# Reshaping an antibody against a GntR family regulator

Our target was a GntR family transcriptional regulator, possibly just one domain of it. The site combined helical surfaces with a short loop and strand, and the binder was an antibody Fv with heavy (HC) and light (LC) chains, each numbered sequentially.

Target sequence: MNRDQFFFHDLSHFPIVTAKHGGAPDGYSASWIREMEMLVNNPQPFVLVVPDMRQEAGHEDRKAMVEWQTTNMPRLRARCRAFIAVERDAEALEKIRKRAEKMARAFDMPFLAVASATEAMQCAREVLGQAGPGGFNLS

Starting antibody: VH: EVQLQESGPGLVQPSQSLSITCTVSGFDYDYQPVHWVRQSPGKGLEWLGVIAFDNDTSYNAAFISRLSISKDNSKSQVFFKMNSLQTNDTAIYFCVRFPDDDDGTSYWGQGTLVTVSA VL: DVLMTQTPLSLPVSLGDQASISCRSSQTLSPSISLNYVEWYLQKPGQSPKLLIYKTSNLHSGVPDRFSGSGSGTDFTLKISRVEAADLGVYYCFQNYPGTHTFGGGTKLEIK

Predicted starting complex, target first:
């Protein structure tokens, strides 16, 4: 897997993958999808950390990414051990936690929310330290 | 009102396949996960698997090689199929909705007894 | 595979006694995050299990407040402050989060 082809994901701590913070240009979803395709085709399990919720993406890009995620959930579950959102504001964090619980049950995949990047990295290391087969099943 | 009802064969011979249908009513057929659980004298309650949004399935590792779950939303039905049954698969089989943040209630079918004997 | 070890297997009581039932999971997804997705069920002969508690400590509607649930991480407890005849039966804990759908082995609450 060639790290030089990743522009919207930071792989410097792979298998902890961090979505890059900040506004994305219109049409970036095609590049984001290509990066996700490379991640799920790679046999090594990973954890995805999202330091913000990318609320600045345009409607069409958001729609395309959601459609890819929904269609490819089995592939994501096979490789992604957890999705971890970061939200520093305590009130917003509680809202994100409730949404994460709903997503986790809808997709039978762990969706977590934490208060800081430090907590996210610790959580990601713990999740990755669990021995187990591909996909998400704690054994 | 949410309701689940299992229908199945009752008696199965060893090495054969088991098929059970769960008929579901009173909730959004496309979005609500349906779980399968069995109860046996030797092991009590066992979670077997789930079919979730967009036909996504997840299975207990002990059963994954012989279990498949599917659904037909147009008929409000969830299908459970397990291959290669043995006598220790004798159990009551349930389809279940577990509680979530929106609905703090669990909904169980009555259960269907499946006996595996020669 | 996550195991739920439920103790005791049998709990003989007199009516009016306190009762305590324990469940321990063999793993947690993340020790630094407390995942509190444990349910407790009571099953009486010939019936489907009935929900008592969900998300570790939330009483299901209509469940008396003499029932309480607690715990975090890997250790979870159901308590009954004063056992009544209607409370007799088999209790199951269930850890219910993606990757950890596991029942405990059951505890029979019965008269001494």
């Amino acid at each position: 897997m060639n790290r030089d082809q990743f522009f919207f994901h930071d792989l410097s701590h792979f298998p902890i993958v961090t979505a890059k913070h900040g506004g994305a240009p219109d049409g970036y979803s095609a590049s984001w999808i290509r990066e996700m395709e490379m991640l799920v085709n790679n046999p090594q399990p990973f954890v995805l950390v999202v330091p913000d919720m990318r609320q600045e993406a345009g409607h069409e890009d958001r729609k395309a990414m959601v459609e890819w995620q929904t269609t490819n959930m089995p592939r994501l579950r096979a490789r992604c051990r957890a999705f971890i959102a970061v939200e520093r504001d305590a009130e917003a964090l509680e809202k994100i936690r409730k949404r994460a619980e709903k997503m986790a049950r809808a997709f039978d995949m762990p969706f977590l929310a934490v208060a800081s990047a430090t907590e996210a990295m610790q959580c990601a290391r713990e999740v990755l330290g669990q021995a187990g087969p591909g996909g998400f099943n704690l054994s | 009102e949410v309701q689940l009802q299992e229908s199945g064969p009752g008696l199965v011979q060893p090495s054969q396949s088991l098929s059970i249908t769960c008929t579901v009513s009173g909730f959004d057929y496309d979005y609500q996960p349906v779980h399968w659980v069995r109860q046996s004298p030797g092991k009590g309650l066992e979670w077997l698997g789930v079919i979730a949004f967009d036909n996504d399935t997840s299975y207990n590792a002990a059963f994954i090689s012989r279990l498949s779950i599917s659904k037909d939303n147009s008929k409000s039905q969830v299908f459970f199929k397990m291959n290669s049954l043995q006598t220790n698969d004798t159990a009551i089989y349930f389809c279940v909705r577990f509680p979530d943040d929106d609905d703090g209630t669990s909904y169980w079918g009555q259960g269907t007894l499946v006996t595996v004997s020669a | 595979d996550v195991l739920m070890t439920q103790t005791p297997l049998s709990l003989p009581v007199s009516l009016g006694d306190q009762a305590s039932i324990s469940c321990r999971s063999s793993q947690t997804l993340s020790p630094s995050i407390s995942l509190n997705y444990v349910e407790w069920y009571l099953q009486k002969p010939g019936q489907s299990p009935k929900l008592l508690i969900y998300k570790t400590s939330n009483l299901h509607s209509g469940v008396p407040d003499r029932f309480s649930g607690s715990g975090s991480g890997t250790d979870f407890t159901l308590k009954i402050s004063r056992v009544e005849a209607a409370d007799l039966g088999v209790y199951y804990c269930f850890q219910n989060y993606p990757g950890t759908h596991t029942f405990g082995g059951g505890t029979k609450l019965e008269i001494k």

Every structure and outcome here was computed, not measured.

## HC D54N/D102F

We began with HC D54N/D102F: a probable large impairment. HC Asp54 had grazed target Thr70, while HC Asp102 had formed a salt bridge with target Lys102. Phenylalanine cannot supply that charge, a plausible cost, though the mutant gave no reliable pose to inspect.

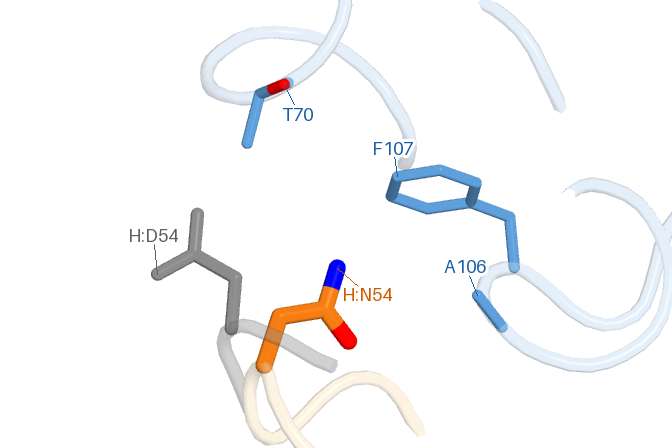
HC D54N near target Thr70, Ala106 and Phe107, with the old side chain gray, the new one orange and target residues blue. Only one of the repeated predictions is pictured each time, with dashes for its possible hydrogen bonds; the description keeps to bonds found in a majority of the models.

## HC S58N/LC H101R

Relative to the parent sequence, HC S58N/LC H101R greatly weakened the predicted association. Both original residues had hydrogen-bonded to target Asp108. Arginine might seem a natural partner for aspartate, but its length may have been awkward here. With the pose unresolved, we could not apportion blame.

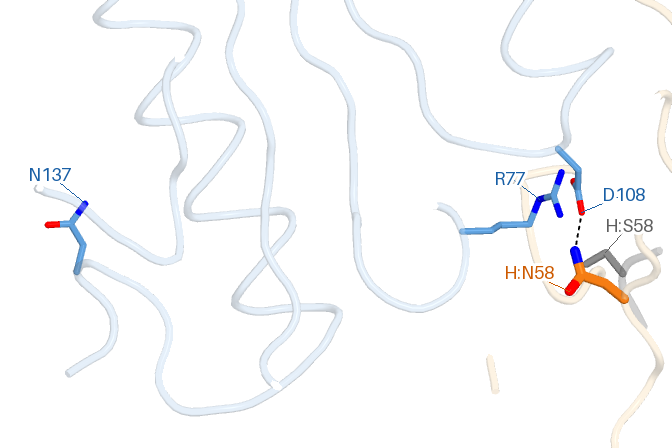
HC S58N near target Arg77, Asp108 and Asn137.

## LC P31Y/I33E

The LC P31Y/I33E mutant's predicted affinity was far lower. LC Pro31 had rested against target Glu126, and LC Ile33 against target Leu112 and Cys123. No dependable pose emerged, but placing a carboxylate on that nonpolar patch was probably costly.

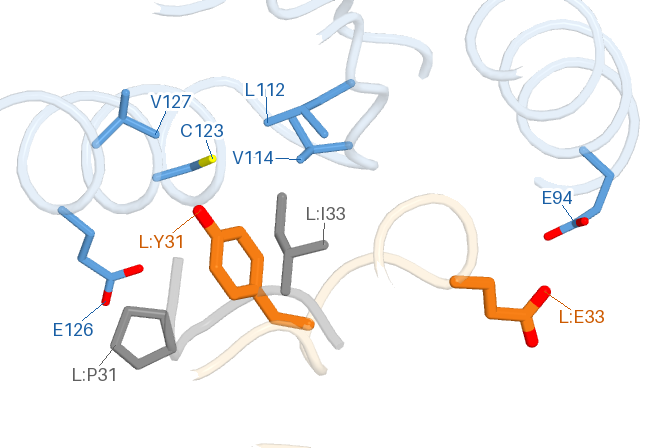
LC P31Y/I33E laid onto the parent's pose, near target Leu112, Cys123 and Glu126.

## HC D102A/LC L35R

Grafting HC D102A/LC L35R onto the parent sequence severely loosened its modelled grip. Alanine removed the charge that had paired with target Lys102, and arginine introduced one where LC Leu35 had brushed target Leu112. Either could have mattered; the model settled on no clear arrangement.

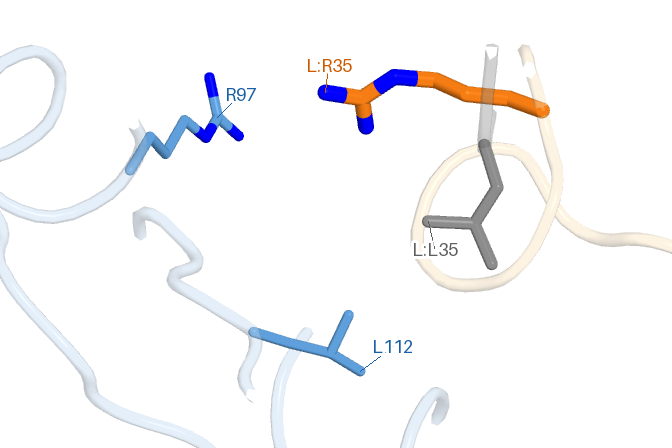
LC L35R near target Arg97 and Leu112.

## LC Y97F/P98I

The LC Y97F/P98I mutant was predicted to bind much worse. LC Tyr97 had leaned on target Pro110, while LC Pro98 had nestled among target Ala104, Asp108, Met109 and Pro110. The mutant's placement was uncertain, but branched isoleucine may have been a poor substitute for that compact, rigid ring.

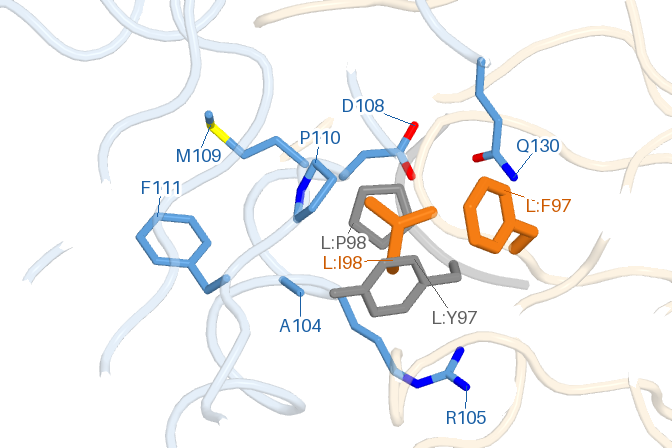
LC Y97F/P98I near target Ala104, Asp108, Met109 and Pro110.

## HC D101V/LC P31K

Next came HC D101V/LC P31K, which hurt predicted binding. HC Asp101 had sat uncomfortably near the like charge of target Glu101; valine instead packed against Glu101 and Lys102. LC position 31 traded packing on target Glu126 for a backbone hydrogen bond. These reasonable-looking contacts did not explain the decline.

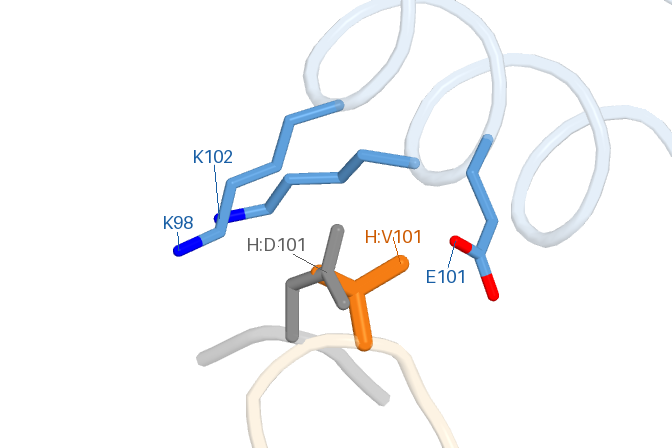
HC D101V near target Lys98, Glu101 and Lys102.

## LC S32P/Y97M

LC S32P/Y97M was a probable major setback, with no trustworthy pose. LC Ser32 had hydrogen-bonded to target Glu126 through both backbone and side chain, and proline has neither an amide hydrogen nor a hydroxyl. Methionine also removed the aromatic ring beside target Pro110.

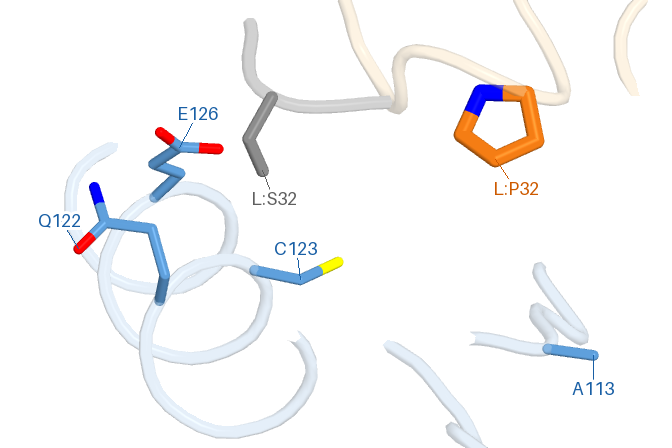
LC S32P laid onto the parent's pose, near target Gln122, Cys123 and Glu126.

## HC D54N/LC G99V

Against the parent sequence, HC D54N/LC G99V weakened the computed association. HC position 54 went from skimming target Thr70 to packing against Phe107. LC Gly99 had lightly touched target Phe136 and Asn137, whereas valine met Arg77 and Asp108. Perhaps this loop needed glycine's flexibility, but the contacts alone gave no answer.

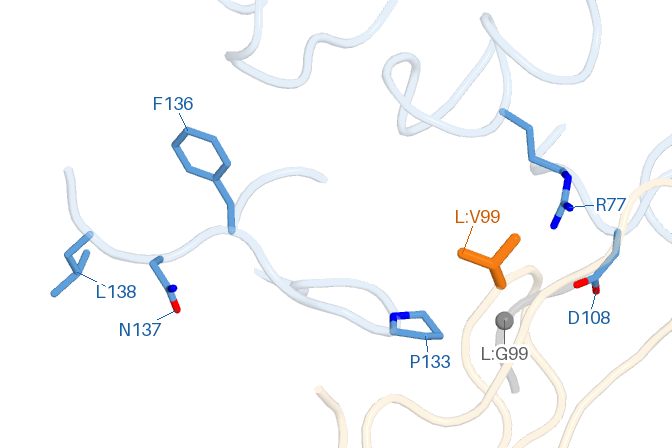
LC G99V near target Arg77, Asp108, Phe136 and Asn137.

## LC S32Y/Y97V

For LC S32Y/Y97V, expected affinity was far lower, and the complex could not be placed with confidence. Bulky tyrosine may have disrupted the serine's hydrogen bonds to target Glu126, while valine offered less surface to target Pro110.

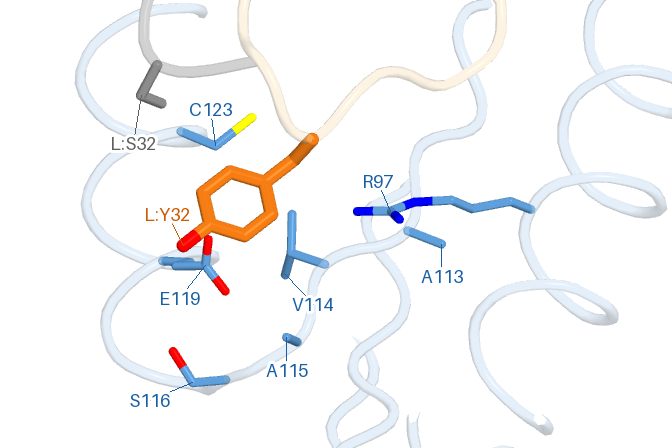
LC S32Y laid onto the parent's pose, near target Ala113, Glu119 and Cys123.

## HC S58N/LC T100R

Adding HC S58N/LC T100R improved the modelled grip. HC Asn58 kept the hydrogen bond to target Asp108 and added packing against Phe136. LC Thr100 had made no lasting contact, but arginine reached the backbone of target Ala131.

The pose shifted, giving HC Asp54 a salt bridge with target Arg77, while LC Tyr37 lost its hydrogen bond to target Glu101. This mutant became the parent sequence. Since HC S58N was tolerated here, LC H101R looked the likelier culprit earlier.

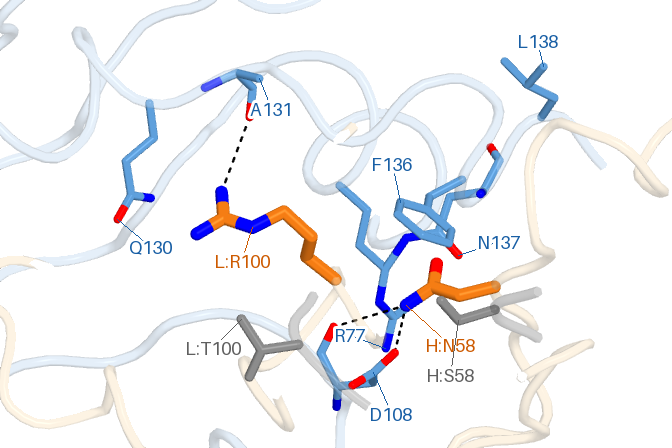
HC S58N/LC T100R near target Asp108, Ala131 and Phe136.

## HC A52L/LC Y97V

The HC A52L/LC Y97V mutant bound far worse, according to the prediction. Leucine extended HC position 52's contact from target Phe107 to Asp108, but LC Val97 lost hold of target Pro110. The antibody moved, breaking HC Phe53's backbone hydrogen bond with target Ala106 and the HC Asp54 bridge to target Arg77. Crowding at one position and lost packing at the other may both have contributed.

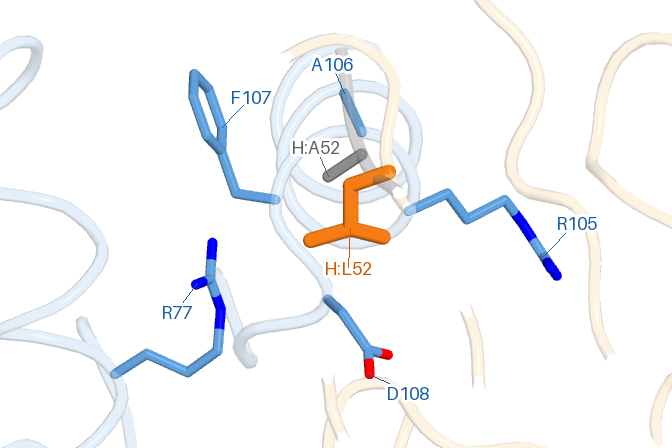
HC A52L near target Ala106, Phe107 and Asp108.

## HC N55G/D101V

We then came to HC N55G/D101V, which helped predicted binding. HC position 55 made no stable contact before or after. HC Val101 removed the like-charge pairing with target Glu101 and packed against Lys98, Glu101 and Lys102, whose hydrocarbon stems can accommodate a nonpolar neighbor. LC Tyr37 gained a hydrogen bond to target Arg105.

Both mutations were carried forward. Valine seemed the likelier contributor, although it was never tested alone, and it had lost out when paired with LC P31K in the earlier background.

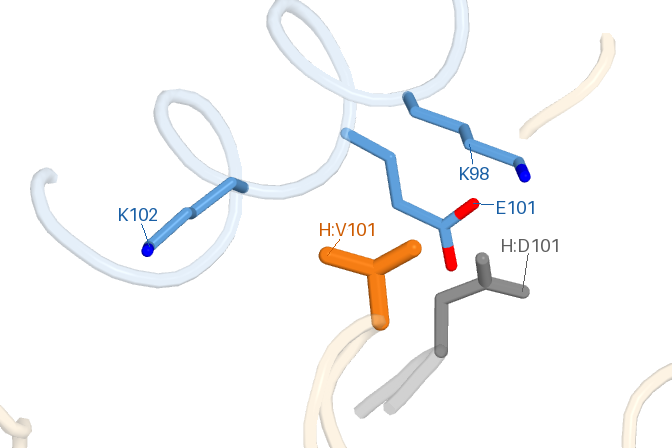
HC D101V near target Lys98, Glu101 and Lys102.

## HC A52L/LC P31R

HC A52L/LC P31R was a probable impairment. LC Pro31 had no persistent contact by then, and arginine only grazed target Glu126. HC Leu52 again reached beyond target Phe107 to Asp108, the pose again shifted, and the backbone bond between HC Phe53 and target Ala106 again disappeared. That repetition suggested leucine was too large.

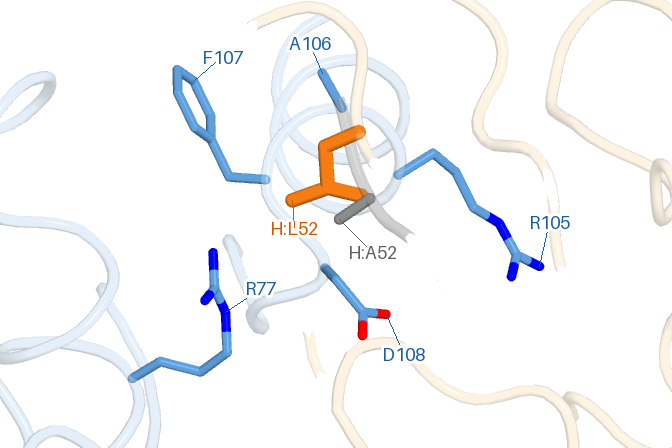
HC A52L near target Ala106, Phe107 and Asp108.

## HC Y59L/LC S30R

Compared with the parent sequence, HC Y59L/LC S30R weakened the predicted association. HC Leu59 gave up tyrosine's faint contact with target Asn137. Where LC Ser30 had packed against target Glu126, arginine made a backbone hydrogen bond to it and also bonded to Gln122. But the antibody shifted, and LC Ile33 lost its packing against target Glu126 and Val127, perhaps outweighing those gains.

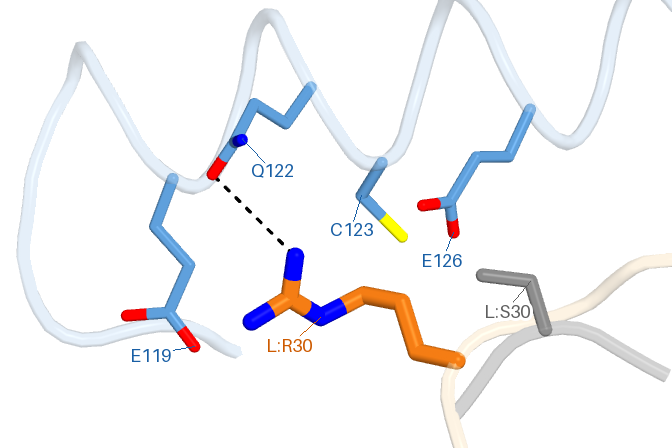
LC S30R near target Gln122, Cys123 and Glu126.

## What this target wanted

The best design carried HC N55G/S58N/D101V and LC T100R. It had a confidently modelled interface and was predicted to bind far better than the start.

Final antibody: VH: EVQLQESGPGLVQPSQSLSITCTVSGFDYDYQPVHWVRQSPGKGLEWLGVIAFDGDTNYNAAFISRLSISKDNSKSQVFFKMNSLQTNDTAIYFCVRFPDVDDGTSYWGQGTLVTVSA VL: DVLMTQTPLSLPVSLGDQASISCRSSQTLSPSISLNYVEWYLQKPGQSPKLLIYKTSNLHSGVPDRFSGSGSGTDFTLKISRVEAADLGVYYCFQNYPGRHTFGGGTKLEIK

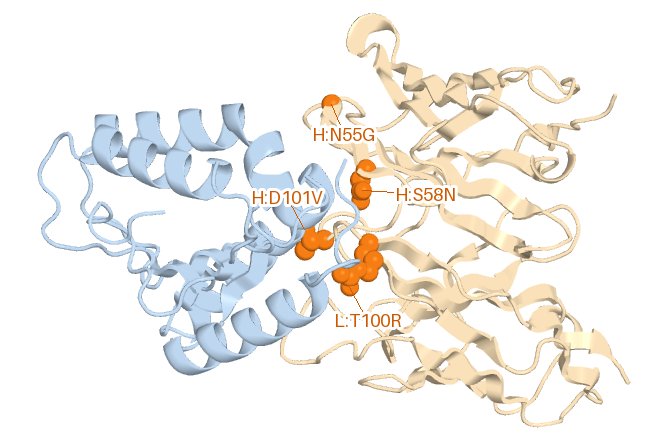
The final complex, with the target pale blue, the binder pale orange and the changed side chains as orange spheres.

Mutations always came in pairs, so these preferences remained inferences. The predictions favored a close fit around target Ala104 to Pro110: small HC Ala52, aromatic HC Phe53 and LC Tyr97, and compact LC Pro98 and Gly99. Target Asp108 took hydrogen bonds from HC Asn58, LC His101 and the LC Gly99 backbone.

They favored acidic HC Asp54 and Asp56 facing target Arg77, and HC Asp102 facing target Lys102. Beside target Glu101, they preferred neutral HC Val101, with LC Lys55 supplying the opposite charge. Nonpolar LC Ile33 and Leu35 covered target Leu112.

The changes to avoid, by these predictions, were extra bulk at HC 52, charge near target Leu112, loss of the acid at HC 102, and replacement of LC Pro31, Ser32 or Tyr97.